Reading a nanobody interface on an HPt domain

The surface this nanobody covers is a helical face of an HPt domain-containing protein from Roseobacteraceae, where nonpolar side chains lie among polar and charged ones. All structures and outcomes here are model predictions, and experiments might show something different.

Target sequence: MINSAGDTVVDGNAFREVIEIAHQMQGSSAVSELLRLSAALLEHCAYELARSDTRGQVSRIILISAELERMARDAAVQ

Starting nanobody: QVQLQESGGGLVQPGGSLRLSCAASGTTFSKNLMGWYRQAPGKERELVASIFQSGNIRYAESVEGRFTISRDNVKNTLYLQMNSLKPEDTAMYYCRDFTLDSWGQGTQVTVSS

Here is the predicted structure of the unmutated complex.
Amino acid sequence: MINSAGDTVVDGNAFREVIEIAHQMQGSSAVSELLRLSAALLEHCAYELARSDTRGQVSRIILISAELERMARDAAVQ
Amino acid sequence: QVQLQESGGGLVQPGGSLRLSCAASGTTFSKNLMGWYRQAPGKERELVASIFQSGNIRYAESVEGRFTISRDNVKNTLYLQMNSLKPEDTAMYYCRDFTLDSWGQGTQVTVSS
């Protein structure tokens, strides 16, 4: 099977690009923005899991995403 | 423990509309990930619409532009407005709360002449 680490378009280059973009986010608002980005990524992960498996770990992933959203709102205090 | 009850299914002609409801009791689900699945005879259950705690909404390609998911946080009710119905939309429709991992019992939608 060839979809190993870095060989799939999604798993390899896209992941590294996202990480590099995150490293460039700086300043006082970066924490809130990074938390919101992470929550959005998990939200999409939960959506794809829900589409492919009605018995998966969707609830756990969604609870983590919701907590990240709450942390992002808290970090937005200026 | 949340209890989910679907309603609003029925028989409708092609091109028609139906509005499904999913009432929750025993909890407030205004921040929960909720969605609608359907299962047609001989097919696997399919996620057709979802509304996330963020407010983001996702649809299956097969229903985009025709179905609208929404919720009323005062009534603890999730809705699915289904317009321009096709025979291919014939299925048992289920409401799911992904946060609590709860399912309703389903409501039948039949689109036939």

Residues are numbered sequentially along each chain, without an antibody numbering scheme. Every swap is in the binder, and each mutant is compared with the parent, the best design up to that point.

Binder Ser50, in CDR2, grazes target Tyr47, while Ser54 in the same loop hydrogen-bonds to target Glu43. How does p.Ser50Leu/p.Ser54His change predicted binding?

Result: It leaves predicted binding about as is, and the parent stays. Leu50 packs on target Tyr47, which binder Phe52 no longer does. His54 gives up the hydrogen bond and only brushes target Ala66 and Glu69, while binder Phe98 gains a backbone hydrogen bond to target Ser59. Gains and losses may cancel.

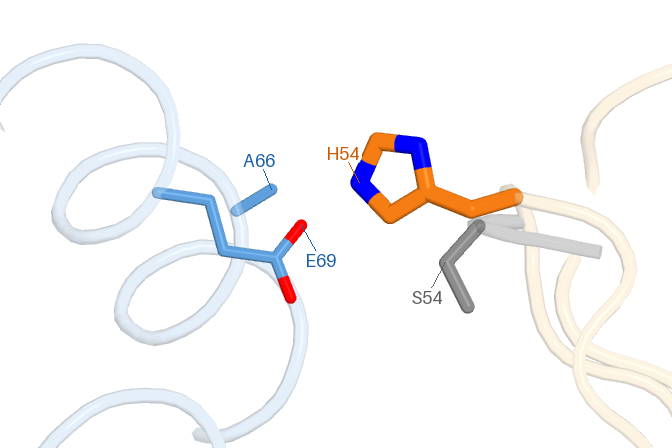
The p.Ser54His swap near target Ala66 and Glu69, with the parent laid onto the mutant's pose, the old side chain gray, the new one orange and target residues blue. Throughout, dashed lines are the polar contacts of just the one model drawn; the description keeps to bonds found in a majority of the models.

Binder Leu33, in CDR1, rests on target Ile62, and Ser50 lies at the edge of target Tyr47. Does p.Leu33Ala/p.Ser50Asp raise, lower or preserve modelled binding?

Result: It roughly preserves modelled binding, so neither swap is kept. Ala33 still reaches target Ile62, Asp50 hardly meets Tyr47, and binder Phe98 again gains the backbone bond to target Ser59. Leucine's full length seems unnecessary at position 33.

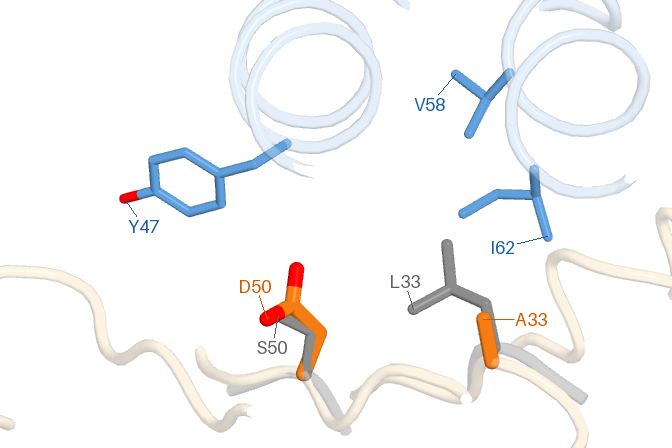
The p.Leu33Ala/p.Ser50Asp swaps with target Tyr47, Val58 and Ile62.

In CDR2, Gln53 skims target Ile62 and Ala66, while Arg58 hydrogen-bonds to target His44 and lies against Tyr47. Would the binder be expected to bind better or worse after p.Gln53Trp/p.Arg58Thr?

Result: Worse, by prediction, and the mutant has no reliable pose. Threonine is probably too short to replace arginine's contacts, though the bulky tryptophan could also be responsible.

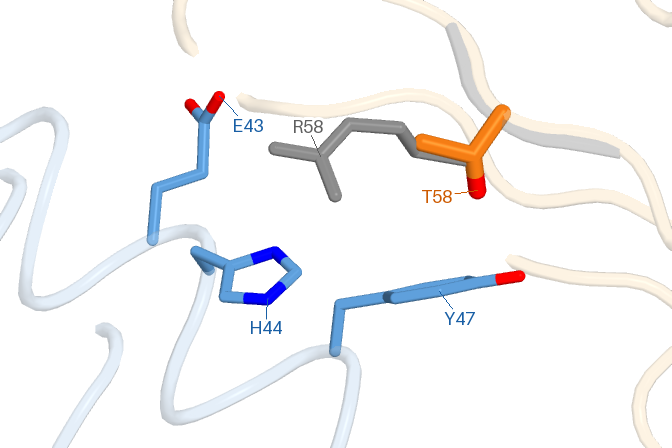
The p.Arg58Thr swap laid onto the parent's pose, with target Glu43, His44 and Tyr47.

Binder Leu33 contacts target Ile62, and Phe98, in CDR3, covers target Ala50 and Val58. Is the p.Leu33Ser/p.Phe98Ile mutant predicted to outperform the parent?

Result: Yes, it outperforms it in the prediction and becomes the parent. Ser33 keeps the contact with target Ile62, Ile98 packs on Val58 and Ile62, and binder Thr99 gains a backbone hydrogen bond to target Ser59. A smaller residue at 33 may let CDR3 settle against the helix, but the two swaps cannot be judged separately.

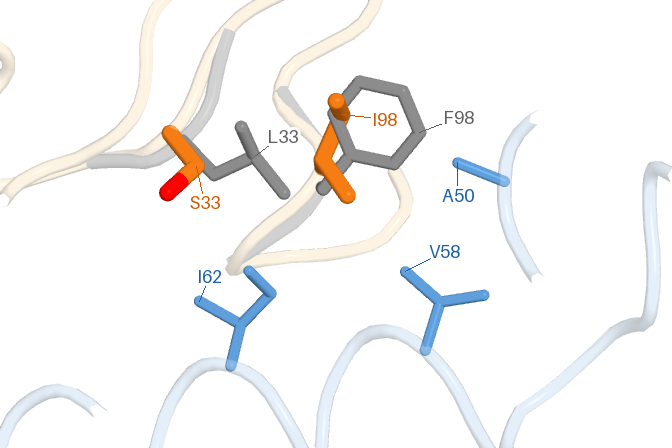
The p.Leu33Ser/p.Phe98Ile swaps with target Ala50, Val58 and Ile62.

Binder Ser50 still has little contact with target Tyr47, and Ser54 still bonds to target Glu43. What is the net computed effect of p.Ser50Phe/p.Ser54Arg?

Result: A net loss in computed binding. Phe50 packs on target Tyr47 and Ala50, and Arg54 forms salt bridges with Glu43 and Glu69. However, binder Ser33 leaves target Ile62, Phe52 leaves Tyr47, and Thr99 loses its backbone bond to Ser59. The larger side chains may make their attractive contacts at the cost of displacing the rest.

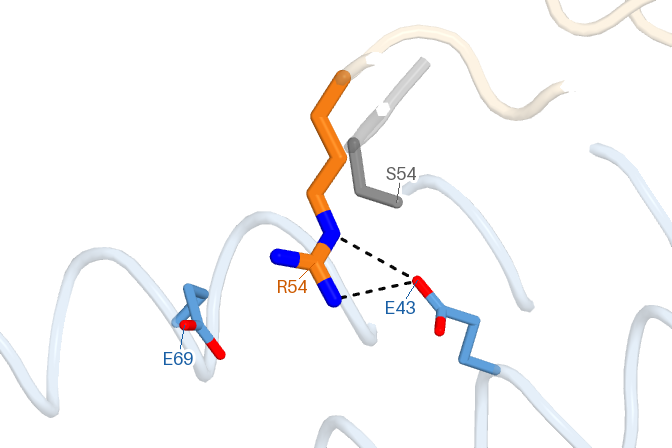
The p.Ser54Arg swap with target Glu43 and Glu69, the parent laid onto the mutant's pose.

Binder Gln53 now leans on target Ala66, and Asp101, in CDR3, just reaches target Gly56. What does p.Gln53Tyr/p.Asp101Tyr do to predicted binding?

Result: It erodes predicted binding severely, leaving no trustworthy pose. As with tryptophan, a large ring at 53 may not fit, but the change at 101 could matter as much.

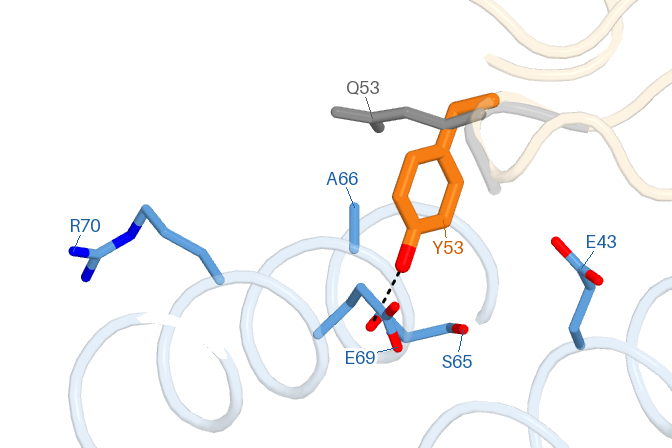
The p.Gln53Tyr swap with target Glu43, Ser65, Ala66, Glu69 and Arg70.

Binder Ser33 sits against target Ile62, and Tyr59, in CDR2, grazes target Tyr47. Is modelled binding raised, lowered or preserved by p.Ser33Gly/p.Tyr59His?

Result: Modelled binding is lowered. Neither new residue holds a steady target contact. Elsewhere, binder Phe52 gains packing on target Ala46, Ile98 gains it on Ala50, and the Ser54 backbone bonds to Glu43, without making up the difference. Position 33 may need at least a small side chain to touch target Ile62, although the swap at 59 clouds that reading.

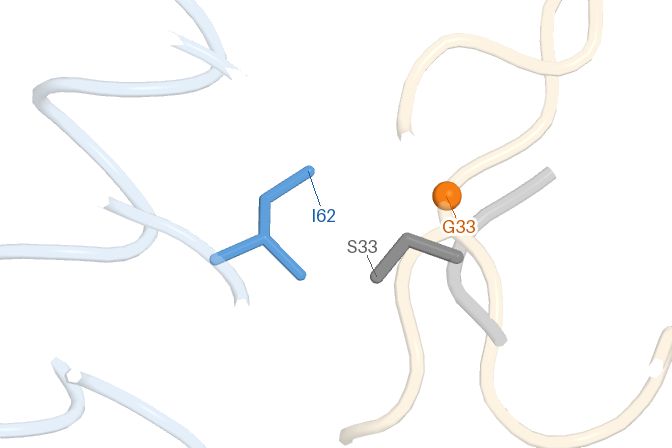
The p.Ser33Gly swap beside target Ile62.

Binder Ile98 packs against target Val58 and Ile62, while Asp101 is on the fringe, near target Gly56. Should we expect better or worse binding after p.Ile98Asp/p.Asp101His?

Result: Far worse in the model, with no dependable pose. Burying a charged aspartate against valine and isoleucine would cost it its water and offer no partner in return. That is a likely cause, though His101 may contribute.

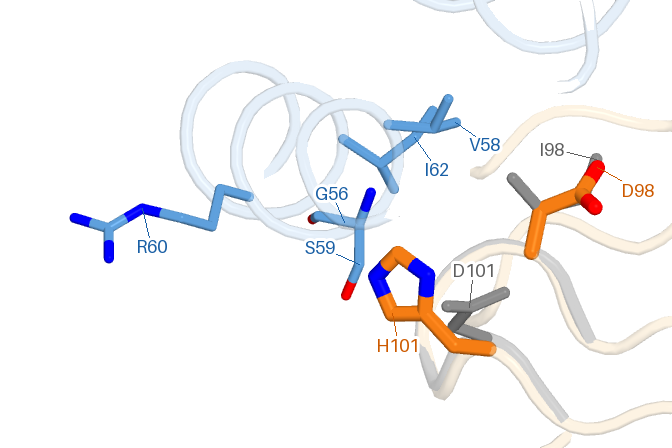
The p.Ile98Asp/p.Asp101His swaps laid onto the parent's pose, with target Gly56, Val58, Ser59, Arg60 and Ile62.

Binder Phe52, in CDR2, lies on target Glu43 and Tyr47, and Ser54 hydrogen-bonds to that same glutamate. Does p.Phe52Thr/p.Ser54Asn outperform the parent in predicted binding?

Result: No, it is predicted to underperform badly and finds no convincing pose. Position 54 took histidine earlier without an overall loss, so suspicion falls mainly on position 52, where threonine cannot supply a broad ring face.

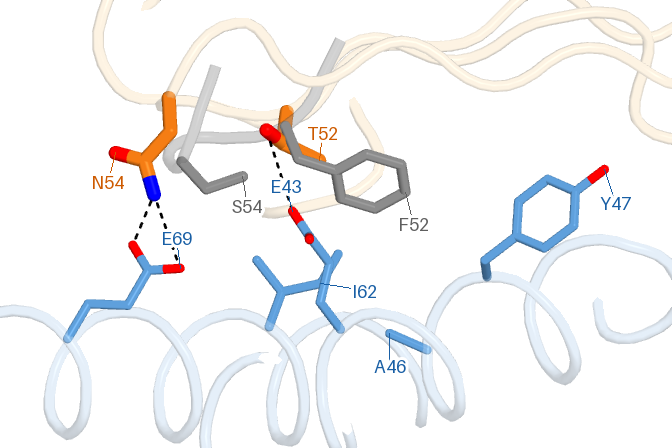
The p.Phe52Thr/p.Ser54Asn swaps with target Glu43, Ala46, Tyr47, Ile62 and Glu69.

Binder Gln53 rests on target Ala66. Thr99, in CDR3, packs on target Leu63 and bonds through its backbone to Ser59. What net effect is computed for p.Gln53His/p.Thr99Gly?

Result: A net gain in computed binding, and this mutant is the new parent. His53 packs on target Ile62, Ser65 and Ala66 and hydrogen-bonds to Ser65. Gly99 makes only light contact, and the backbone bond to target Ser59 now comes from binder Ile98. Histidine's compact, polar ring seems suited to this partly polar spot, and glycine may help the loop adjust.

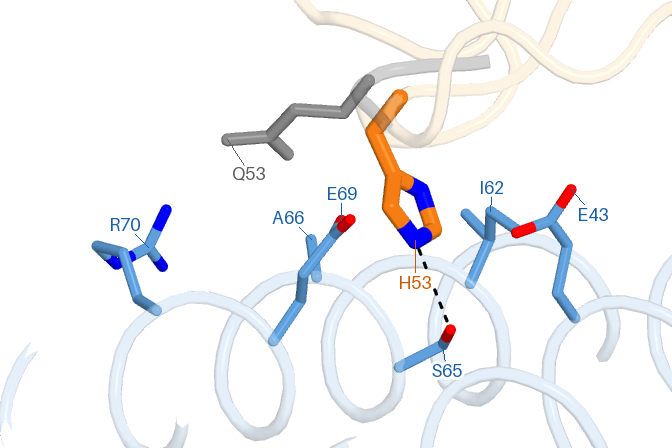
The p.Gln53His swap with target Glu43, Ile62, Ser65, Ala66, Glu69 and Arg70.

Binder Phe52 now spans target Glu43, Tyr47 and Ile62, and Arg58 engages target His44 and Tyr47. How is binding predicted to change with p.Phe52Val/p.Arg58Trp?

Result: Predicted binding erodes sharply, and no pose is well supported. Valine is nonpolar but much smaller than phenylalanine, and tryptophan lacks arginine's flexible reach and charge. Either could undo the hold around target Tyr47.

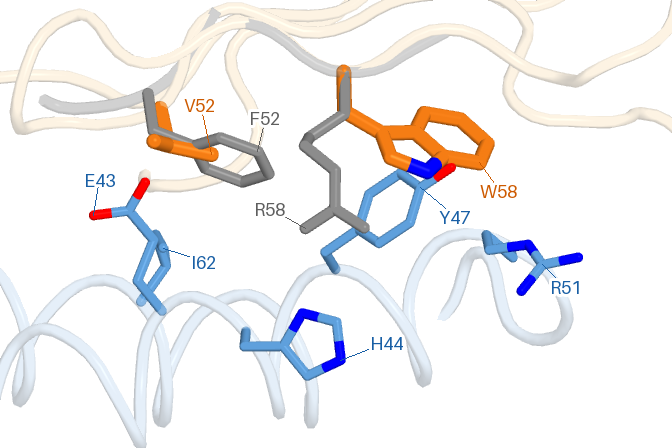
The p.Phe52Val/p.Arg58Trp swaps laid onto the parent's pose, with target Glu43, His44, Tyr47, Arg51 and Ile62.

Binder Phe29, in CDR1, has no lasting target contact. Ile98 touches target Val58 and makes a backbone bond to Ser59. Does p.Phe29Ile/p.Ile98Phe raise, lower or preserve modelled binding?

Result: It raises modelled binding, and both swaps are carried forward. The restored Phe98 covers target Ala50 and Val58, and the backbone bond to Ser59 passes to binder Gly99. Binder Arg96 and Trp103 lose their contacts with target Thr54, and Ile29 stays off the target. The ring may fill the nonpolar patch better in this parent, but the contacts do not fully explain the gain.

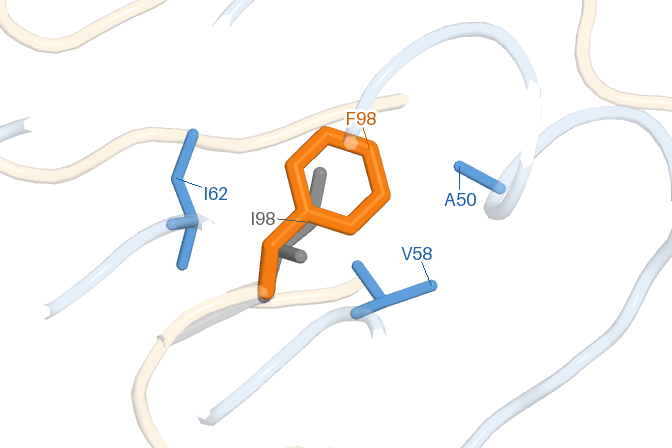
The p.Ile98Phe swap with target Ala50, Val58 and Ile62.

Binder Ser33 meets target Ile62, and Ser50 sits just beside target Tyr47. Is binding expected to be better or worse after p.Ser33Tyr/p.Ser50Arg?

Result: Much worse, the model suggests, and it cannot place the binder with confidence. Both swaps add considerable bulk where serine stood, so crowding is plausible. Arg50 would also bring a positive charge toward the region of target Arg51.

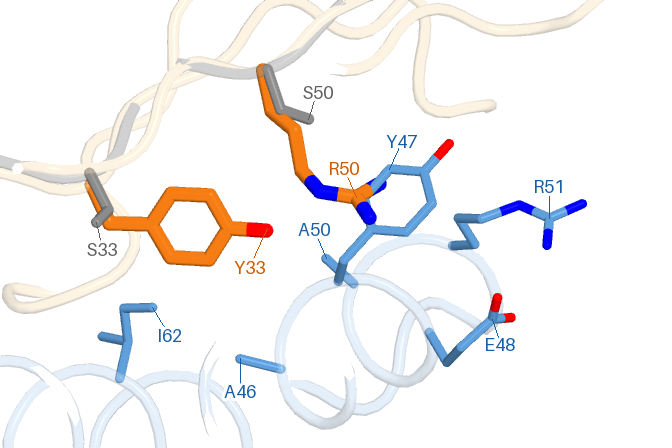
The p.Ser33Tyr/p.Ser50Arg swaps laid onto the parent's pose, with target Ala46, Tyr47, Glu48, Ala50, Arg51 and Ile62.

Binder Phe52 packs across target Glu43, Tyr47 and Ile62, whereas Leu100, in CDR3, only brushes target Ser59. Is p.Phe52Ile/p.Leu100Asn predicted to beat the parent?

Result: No, its predicted binding falls far short. Ile52 retains only target Glu43, Asn100 makes no steady contact, and binder Gly99 loses its bond to target Ser59. Binder Arg96 and Trp103 regain packing on target Thr54. Being hydrophobic appears insufficient at 52, since isoleucine fails to bridge target Tyr47 and Ile62.

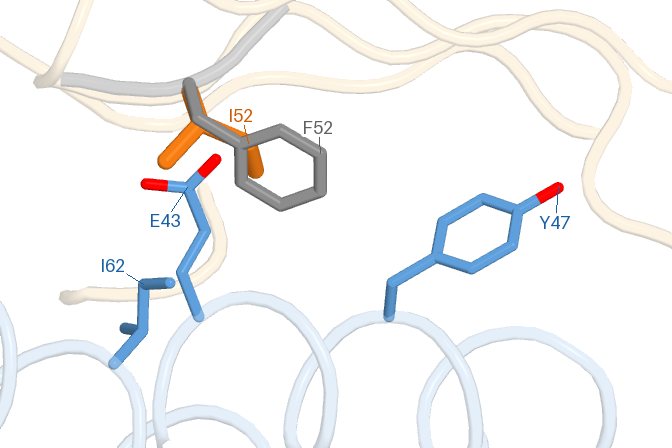
The p.Phe52Ile swap with target Glu43, Tyr47 and Ile62.

Binder Ser33 touches target Ile62, and Phe98 lies over target Ala50 and Val58. What is the net effect on computed binding of p.Ser33Arg/p.Phe98Thr?

Result: A large net loss in computed binding, with no credible pose. Arginine puts length and charge beside a nonpolar residue, while threonine offers less nonpolar surface than phenylalanine or isoleucine. Both are plausible causes.

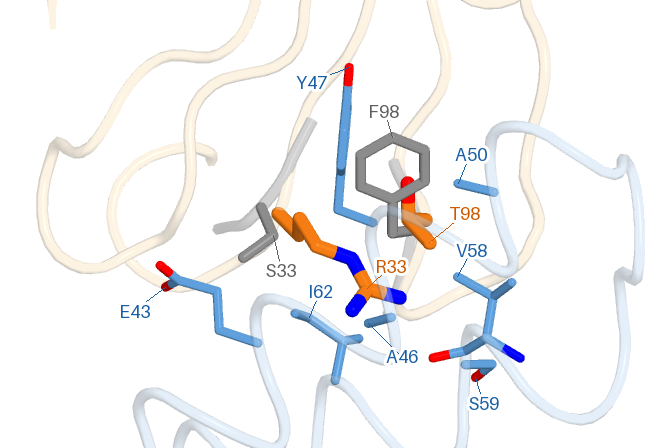
The p.Ser33Arg/p.Phe98Thr swaps laid onto the parent's pose, with target Glu43, Ala46, Tyr47, Ala50, Val58, Ser59 and Ile62.

Binder His53 packs on target Ile62, Ser65 and Ala66 and hydrogen-bonds to Ser65, while the Gly99 backbone bonds to target Ser59. How does p.His53Gln/p.Gly99Ile alter predicted binding?

Result: It erodes predicted binding. Gln53 merely skims target Ile62 and Ala66. Ile99 packs on target Ile62 and Leu63 but lacks the backbone bond, and binder Phe98 adds contact with Ile62. The extra packing apparently does not repay the lost hydrogen bonds and histidine's close fit.

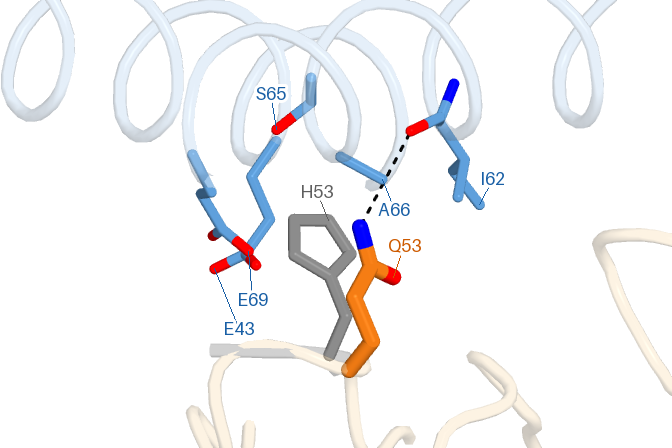
The p.His53Gln swap with target Glu43, Ile62, Ser65, Ala66 and Glu69.

Binder Phe52 contacts target Glu43, Tyr47 and Ile62, and Asp101 now lightly touches target Arg55 and Ser59. Will p.Phe52His/p.Asp101Val raise, lower or preserve binding in the model?

Result: It lowers modelled binding greatly, and the pose is uncertain. Histidine keeps a ring at 52, but a smaller and more polar one that may pack poorly here. Removing the negative charge near target Arg55 could also hurt.

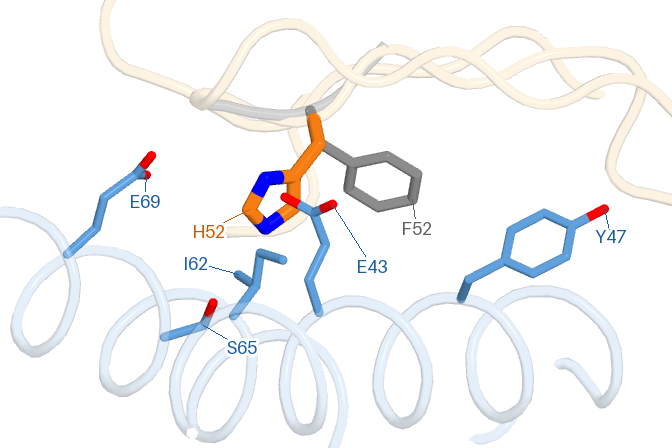
The p.Phe52His swap laid onto the parent's pose, with target Glu43, Tyr47, Ile62, Ser65 and Glu69.

Binder Ser54 hydrogen-bonds to target Glu43, and Arg58 bonds to target His44 while lying along Tyr47. Would predicted binding be better or worse after p.Ser54Thr/p.Arg58Asn?

Result: Far worse, by prediction, with no settled pose. Threonine retains serine's hydroxyl, so the likelier cause is the short asparagine, which probably cannot span target His44 and Tyr47.

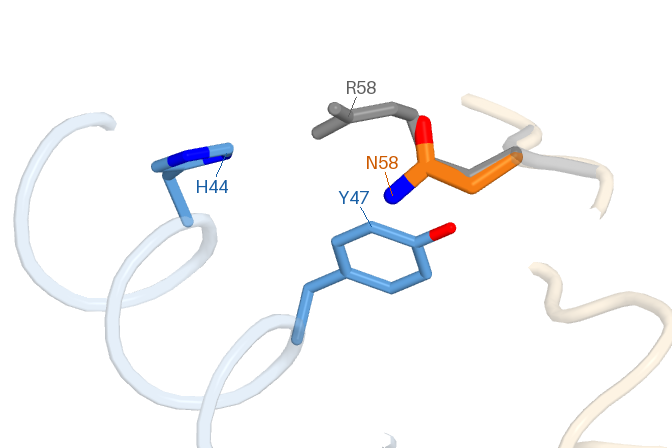
The p.Arg58Asn swap laid onto the parent's pose, with target His44 and Tyr47.

Binder Phe52 covers target Glu43, Tyr47 and Ile62, and its neighbor His53 packs on target Ile62, Ser65 and Ala66, bonding to Ser65. Does the model favor p.Phe52Arg/p.His53Met over the parent?

Result: No, the mutant is predicted to underperform by a wide margin and has no reliable pose. Flexible chains replace both rings, probably sacrificing their fit around target Ile62, and methionine is a poor hydrogen-bond partner for Ser65.

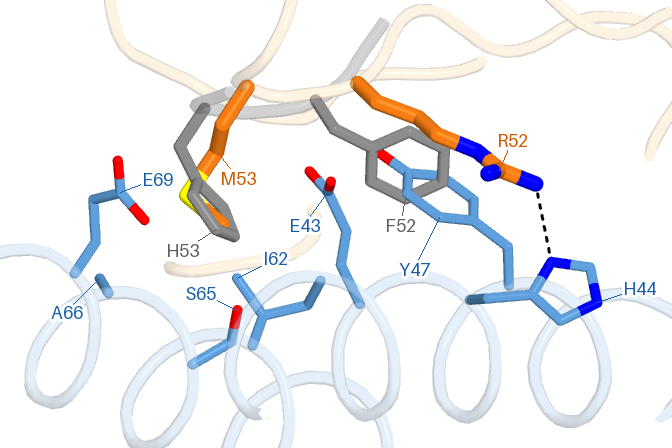
The p.Phe52Arg/p.His53Met swaps with target Glu43, His44, Tyr47, Ile62, Ser65, Ala66 and Glu69.

The best design overall is p.Phe29Ile/p.Leu33Ser/p.Gln53His/p.Thr99Gly, with position 98 back at its original phenylalanine. It is predicted to bind far better than the starting nanobody, and confidence in its modelled interface is moderate.

Final sequence: QVQLQESGGGLVQPGGSLRLSCAASGTTISKNSMGWYRQAPGKERELVASIFHSGNIRYAESVEGRFTISRDNVKNTLYLQMNSLKPEDTAMYYCRDFGLDSWGQGTQVTVSS

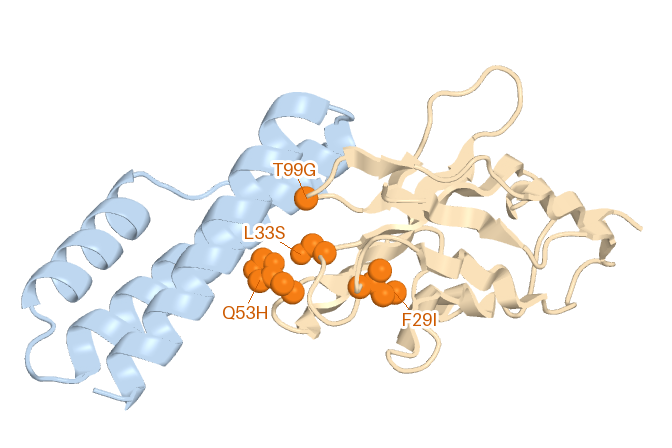
The whole final complex, with the target pale blue, the binder pale orange and side chains that differ from the start as orange spheres.

What does this target want from a binder? The predictions favor nonpolar cover for target Tyr47, Ala50, Val58 and Ile62, bordered by hydrogen bonds. At binder position 52 they favor phenylalanine, bridging target Tyr47 and Ile62, and at 58 arginine, reaching target His44 and Tyr47. Every mutant that replaces either one fares worse. Position 98 suits a substantial hydrophobic side chain, phenylalanine or isoleucine, over target Val58.

Around this core, the predictions favor a small side chain such as serine at binder position 33, histidine at 53 to pair with target Ser65, and glycine at 99 with a CDR3 backbone bond to target Ser59. Binder Ser54 and Asn56 hydrogen-bond to target Glu43, although the bond from 54 appears dispensable. The framework takes part too, with binder Tyr37 bonding to the backbone of target Ala50, Leu47 packing on target Tyr47, Ala50 and Arg51, and Trp103 on target Arg55. Binder Arg45 lies close to that same arginine, a possible repulsion that remains untested.

The predictions disfavor tyrosine, arginine or glycine at binder position 33, phenylalanine or arginine at 50, large aromatics at 53, and polar or charged residues at 98. All mutants that replace Asp101 also do poorly, but each carries another suspect swap. Because swaps always come in pairs, these preferences are inferences, firmest where several mutants agree. New salt bridges or extra packing are not enough when the existing fit is lost.